User: The target is a lumazine-binding protein from Flavobacteriaceae.

Target: MKRFSFSLLFFCLTFTISAQNSSEEEAIKKTVETFFEGFHARDSVIMKSVLADGVIVQTIGKAKSGEIKLHQEDIHKVLKGIVSIPLDTDFKEVLHSFEIKIDGAMANAWTPYSLYINEEFSHCGVNNFQLFKENGDWKIIYLIDTRRREGCEEKKLK

Starting binder: MEEKEEIAEEVLELFERLLEEYSSDEDYFFNKEILIKAIYRALKRMTPEETLAYKERLKKIKEE

Predicted complex (target, then binder):
Amino acid sequence: MKRFSFSLLFFCLTFTISAQNSSEEEAIKKTVETFFEGFHARDSVIMKSVLADGVIVQTIGKAKSGEIKLHQEDIHKVLKGIVSIPLDTDFKEVLHSFEIKIDGAMANAWTPYSLYINEEFSHCGVNNFQLFKENGDWKIIYLIDTRRREGCEEKKLK
Amino acid sequence: MEEKEEIAEEVLELFERLLEEYSSDEDYFFNKEILIKAIYRALKRMTPEETLAYKERLKKIKEE
């Protein structure tokens, strides 16, 4: 009798821990999805709502010389560029998957993507999000992406 | 019609300058032709009043 009761209690604890991890993963996905909701709507207020103060944004791509370069982006200029696009332009970043790792108040989200403008393929790459849980909410503190027009898998585009 | 076409040319020039300001020439250059086509398509659907409003919005965004 006593050992059966302890086994049941231990089993319930493992389920509770698993449910908490799944809940945090869903919250992190929500933060990333809200960022892209703002992006697709050309709404800088929505985008800022999930960006931490002092967010770092970078991009890795190939220069005309063929050299791979790292670019530091100015988040304010990025937001201005996005809000300048007419609303009837279909600007769609498709995320192919989420790989999420969590350690306490820190998380990473790895999201392969393809970008389309009026359904015309623009480029593909991977977004690498670093997140911090601030006052109960996951905020993006660092975003770096790669951009390329070659090596985009057809099965990923489909 | 002539007035709208003149405003539309100004809008395209403003948008092109805004893209050059906000994107690195090498990272965003792939998107420029696609974005210009998208803006041209949007301008064809706008009324003269909407086109002028969009021009003024671009100026305000650029000044911020």

Model: All structures and outcomes here are computed predictions, unchecked by experiment.

User: Would Glu21Lys + Ser24Asp + Asp27Leu + Ile34Thr help or hurt the interaction?

Model: Hurt, the predictions say. Binder Ile34, on helix 2, originally rests against target Ile117, Glu120 and Ser122, while the other three only graze the target. The variant cannot be placed reliably. Polar threonine may suit that patch poorly, but its effect isn't isolated.

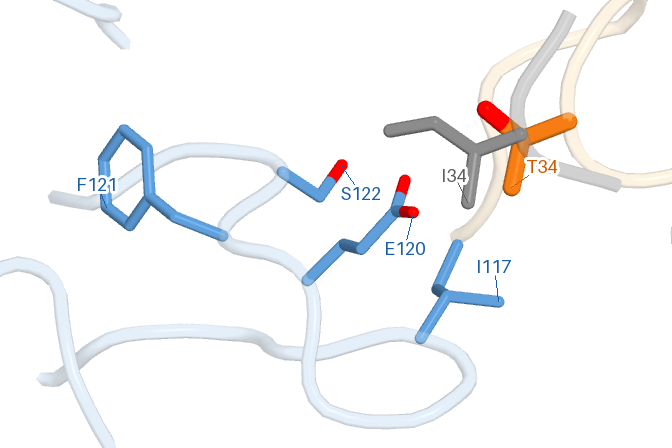
Ile34Thr (old side chain gray, new orange) beside target Ile117, Glu120, Phe121 and Ser122 (blue). Here and below, any dashes link polar atoms that lie close in one sampled model; the text counts only contacts that most of the models share.

User: If the binder carried Ile34Glu + Glu64Tyr, would binding get stronger?

Model: No, it is predicted to weaken, again with no trustworthy placement. Glutamate would put negative charge near target Glu120, plausibly causing repulsion. Binder Glu64 originally bonds to target Lys80 through its backbone, so tyrosine's role is unclear.

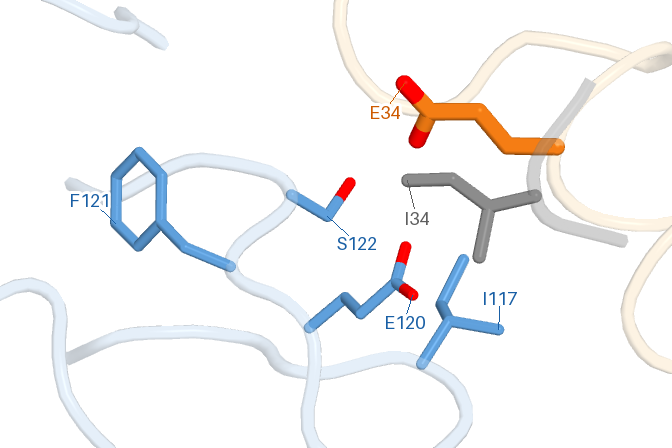
Ile34Glu beside target Ile117, Glu120, Phe121 and Ser122.

User: I'm tempted to drop Leu18Ile + Tyr28Phe. Would I miss a better binder?

Model: Yes, it is predicted to bind better and becomes the working design. Binder residue 18 keeps target Ser84 and adds Lys80. Loop residue 28 moves from target Arg147 to Thr59 and His71; shedding the hydroxyl may help its ring settle against these strands.

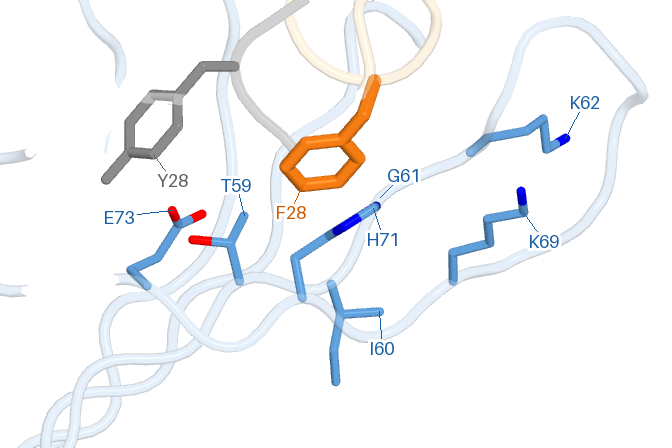
Tyr28Phe near target Thr59 and His71, with the old binder overlaid on the new pose.

User: Would Phe28Trp + Ala42Ser + Arg57Asn + Ile61Trp help or hurt?

Model: Hurt, as modelled. Binder Trp28 leaves target Thr59 and His71, Asn57 loses arginine's hydrogen bond to target Val83's backbone, and Trp61 trades target Val83 and Ser84 for Lys77 and Gly81. The tryptophans may be too bulky, outweighing binder Ser42's new hydrogen bonds to target Asp88 and Thr89.

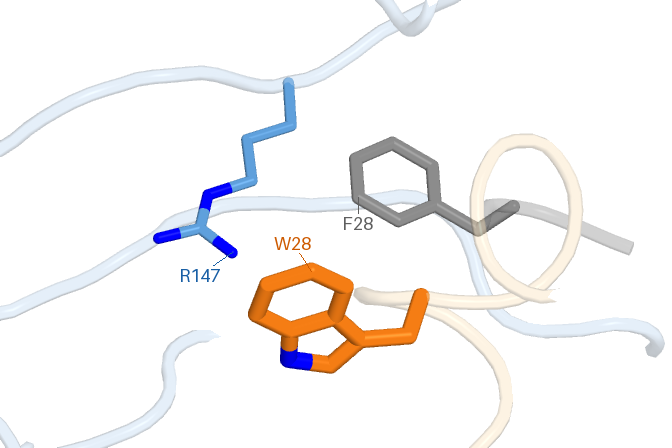
Phe28Trp near target Arg147, with the old binder overlaid on the new pose.

User: With Ile34Leu + Ala42Ser, would binding get stronger?

Model: Yes, predicted binding strengthens, and both changes carry forward. Binder Leu34 reaches target Ile117, Glu120 and Ser122, where the working design's isoleucine meets only Ile117. Binder Ser42 keeps alanine's contact with target Pro86 and adds hydrogen bonds to Asp88 and Thr89, suggesting a small hydroxyl suits that loop. Either change could be responsible.

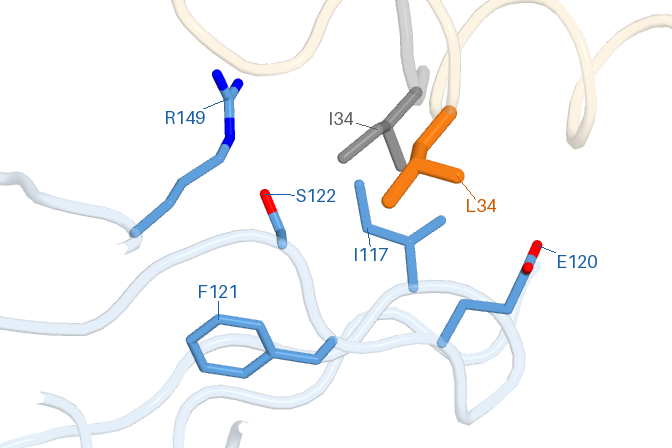
Ile34Leu beside target Ile117, Glu120 and Ser122.

User: Would dropping Leu34Ile + Glu64Asp mean missing a better binder?

Model: No, drop it; predicted binding declines. Binder Ile34 keeps leucine's partners, but Asp64 loses a backbone hydrogen bond to target His76. The salt bridge from binder Arg45 to target Asp88 also disappears. These polar losses may contribute.

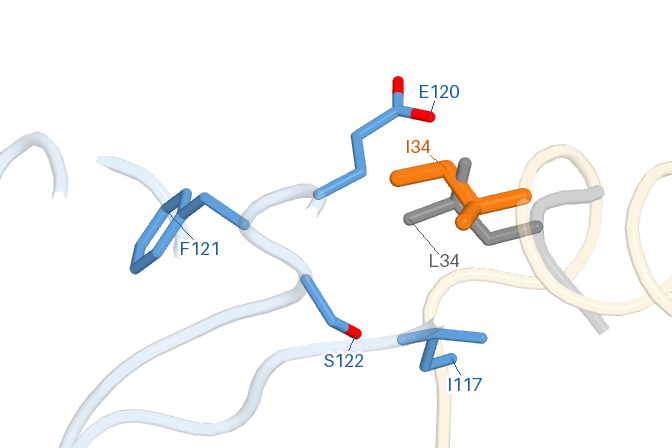
Leu34Ile beside target Ile117, Glu120 and Ser122.

User: Would Ser42Asn + Ile61Val help or hurt?

Model: Hurt badly, according to the predictions, which give no reliable arrangement. Asparagine may crowd target Pro86, Asp88 and Thr89, where serine fits. Valine may cover less of target Lys80, Val83 and Ser84 than isoleucine does from helix 3.

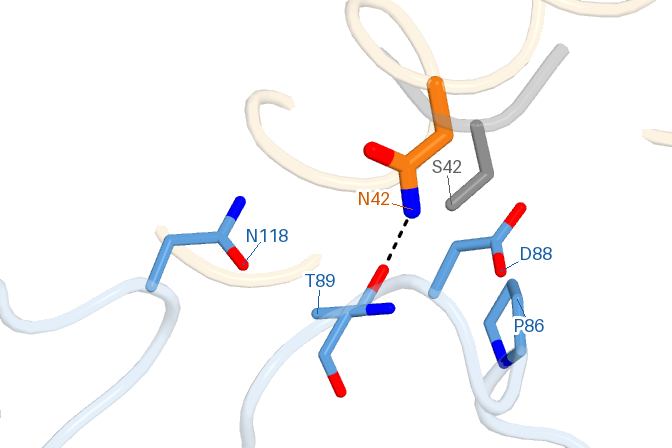
Ser42Asn beside target Pro86, Asp88 and Thr89.

User: If the binder carried Phe15Leu + Arg45Gln, would it bind more strongly?

Model: No, it is expected to bind more weakly. On helix 1, binder Leu15 keeps target Ser84 but lacks phenylalanine's reach to Ile85. Neutral Gln45 cannot retain the binder's salt bridge to target Asp88. Either loss could matter.

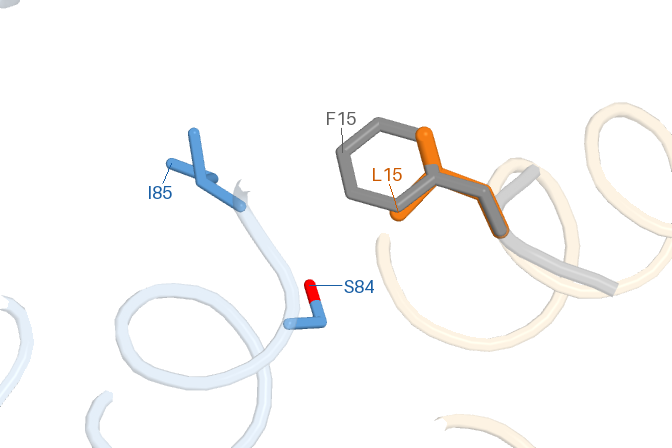
Phe15Leu beside target Ser84 and Ile85.

User: I'm tempted to skip Glu21Asp + Leu35Trp. Would I miss an improvement?

Model: No, computed binding declines. Binder residue 21 still only brushes the target, while Trp35 meets the same hydrophobic patch as leucine: target Ile85, Phe91 and Ile117. The contacts don't explain the decline.

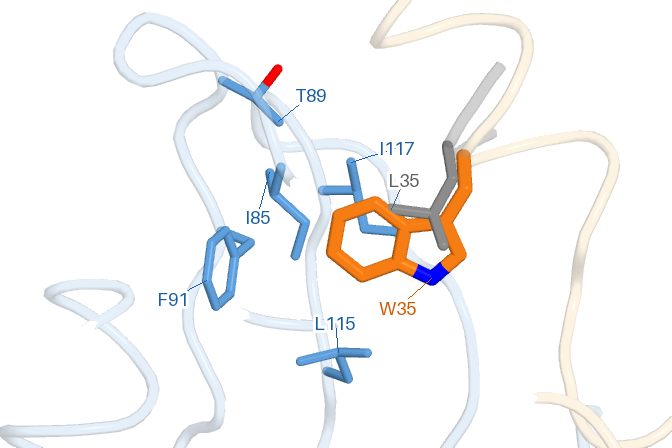
Leu35Trp beside target Ile85, Phe91 and Ile117.

User: Would Asn31Asp + Ile39Val help or hurt?

Model: Neither, really, in the predictions, so the working design stays. Binder residue 31 swaps contact with target Ser122 for a salt bridge to Arg149. Binder Val39 keeps target Pro86 but loses Ile85, and binder Lys37 loses its bridge to target Glu120. Gains and losses may cancel.

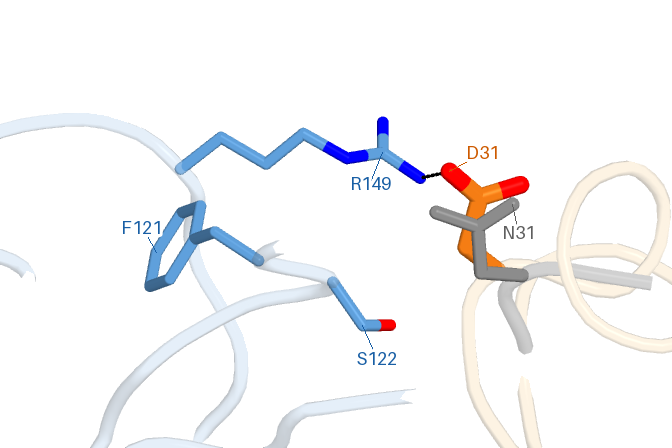
Asn31Asp beside target Phe121, Ser122 and Arg149.

User: Would Glu21Tyr + Phe28Tyr + Leu34Ile + Tyr54Phe strengthen binding?

Model: No, predicted binding weakens greatly, and the binder shifts. Its Tyr28 loses target Thr59, Gly61 and His71, with binder Tyr21 now meeting that histidine. Binder Ile34 loses target Ser122, and Phe54, lacking a hydroxyl, no longer bonds to target Ser84's backbone. No single change can be blamed.

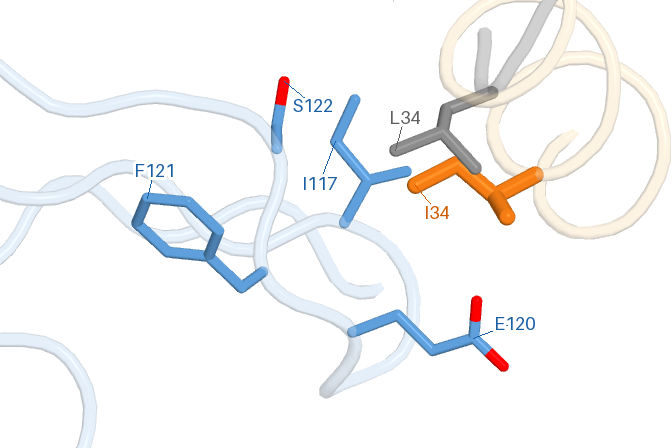
Leu34Ile beside target Ile117, Glu120 and Ser122.

User: If I drop Ile39Ala, would I miss a better binder?

Model: Yes, keep it; predicted binding improves, and it joins the working design. Binder Ala39 gives up target Ile85 but retains Pro86. Binder Phe15, Asp27 and Phe28 gain target Pro86, Ala63 and Lys69, respectively. A smaller side chain on helix 2 may let the rest seat better.

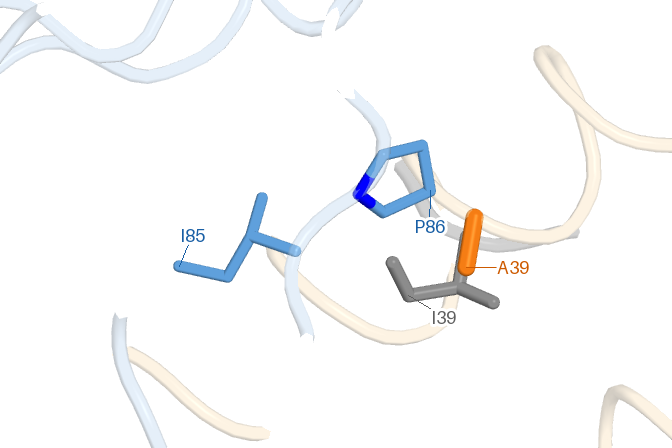
Ile39Ala beside target Ile85 and Pro86.

User: Would Leu19Phe + Arg57Met help or hurt?

Model: Hurt, by prediction. Binder Phe19 lies against target Gly81 and Ile85, whereas leucine makes little contact. However, binder Met57 cannot replace arginine's hydrogen bond to target Val83's backbone, which may outweigh the added packing.

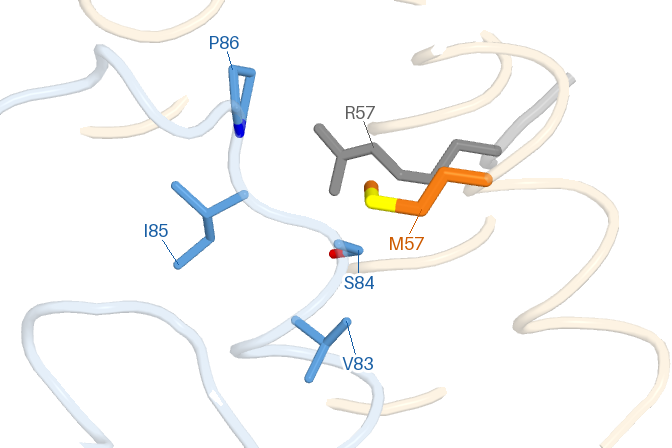
Arg57Met beside target Val83 and Ser84.

User: With Ser23Gln + Asp27Ser, would binding get stronger?

Model: No, modelled binding stays about the same, and neither is adopted. Binder residue 23 has no lasting contact either way. Residue 27 leaves target Ala63 and Lys64 and merely skims Arg147, suggesting those contacts are dispensable.

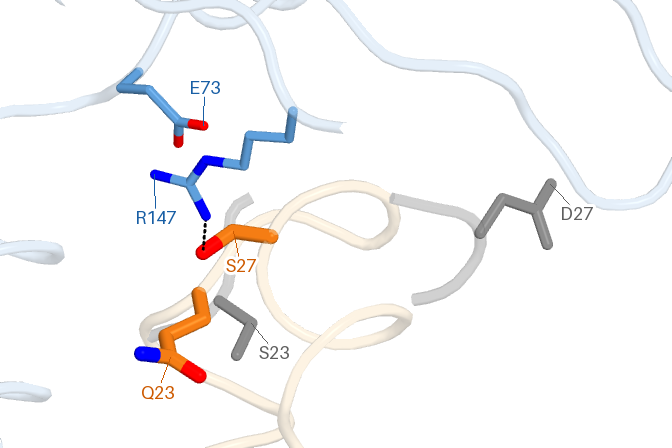
Asp27Ser and Ser23Gln with target Glu73 and Arg147, the old binder overlaid on the new pose.

User: Would skipping Ser23Gln alone mean missing an improvement?

Model: No, it is predicted to bind about the same. Neither side chain at this binder loop position steadily engages the target, which probably explains why.

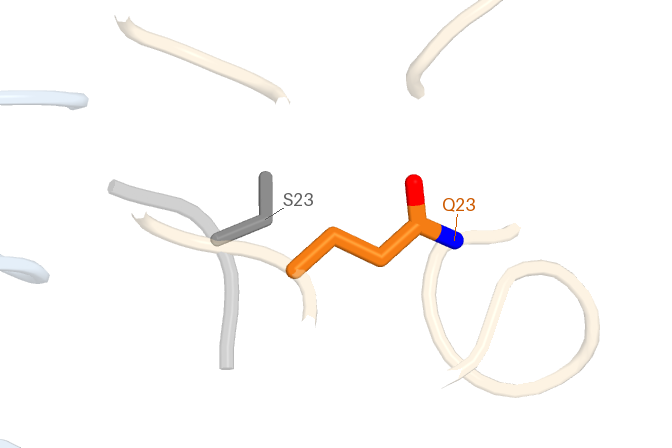
Ser23Gln, with no target residue close enough to draw.

User: Would Asn31Tyr help or hurt?

Model: Neither, as computed, so it isn't kept. Asparagine meets target Ile117, and tyrosine adds Phe91, Leu115 and His123. The contacts don't explain why this wider coverage brings no gain.

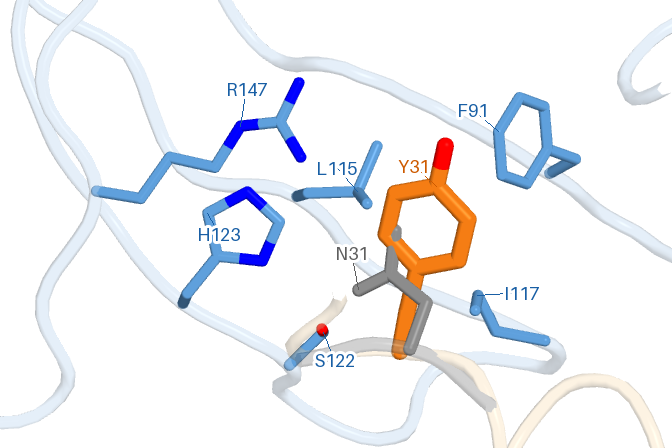
Asn31Tyr beside target Phe91, Leu115, Ile117 and His123.

User: If the binder carried Tyr22Ile + Ser23Gln + Asp27Ser + Asn31Asp, would binding get stronger?

Model: Yes, it is predicted to strengthen, and all four carry forward. Binder residue 22 moves from target Gly81 to Lys77 and Lys80. Binder Ser27 leaves target Ala63 and Lys64 to touch His71 and hydrogen-bond with Glu73, while binder Asp31 trades target Ile117 for a hydrogen bond to Ser122. Only Tyr22Ile is untried in earlier trials, so isoleucine against the lysines' carbon chains may matter, though the changes could act together.

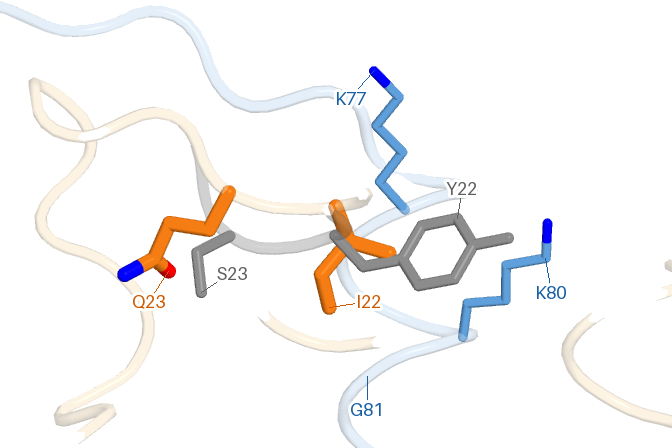
Tyr22Ile and Ser23Gln with target Lys77, Lys80 and Gly81.

User: Which design is best overall, and what does this target want?

Model: The best is this working design: MEEKEEIAEEVLELFERILEEIQSDESFFFDKELLIKAAYRSLKRMTPEETLAYKERLKKIKEE

It carries Leu18Ile + Tyr22Ile + Ser23Gln + Asp27Ser + Tyr28Phe + Asn31Asp + Ile34Leu + Ile39Ala + Ala42Ser. It is predicted to bind far better than the start, with a confidently modelled interface.

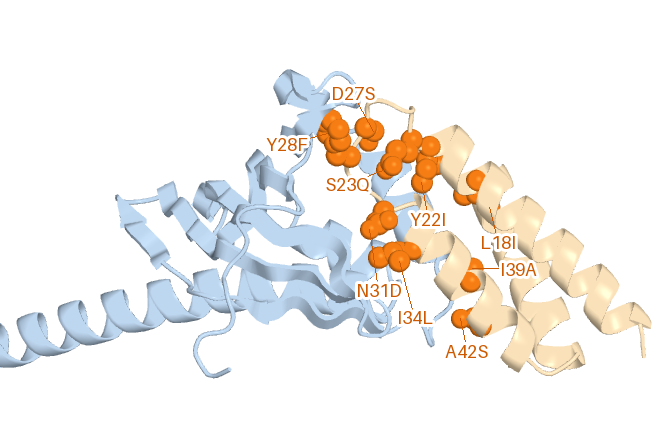
The final complex, with the target pale blue, the binder pale orange and changed side chains as orange spheres.

The predictions favor hydrophobic coverage of the target helix around Lys77 to Ser84, supplied by binder Phe15, Ile22, Phe30, Leu58 and Ile61. On the target's strands, they favor binder Phe28 against Thr59 and His71, and leucines at binder positions 34 and 35 around Ile117. Beside target Pro86 they favor small residues: binder Ala39, and Ser42 bonding to target Asp88. Binder Tyr54 and Arg57 supply hydrogen bonds to the target's backbone.

The predictions argue against threonine or glutamate at binder position 34, tryptophan at 28, 35 or 61, pairing Asn42 with Val61, and removing the hydrogen-bond donors at 54 and 57. Most of these preferences are inferred from combined changes; only Ile39Ala shows a predicted gain alone. Fit appears to matter more than simply adding contacts.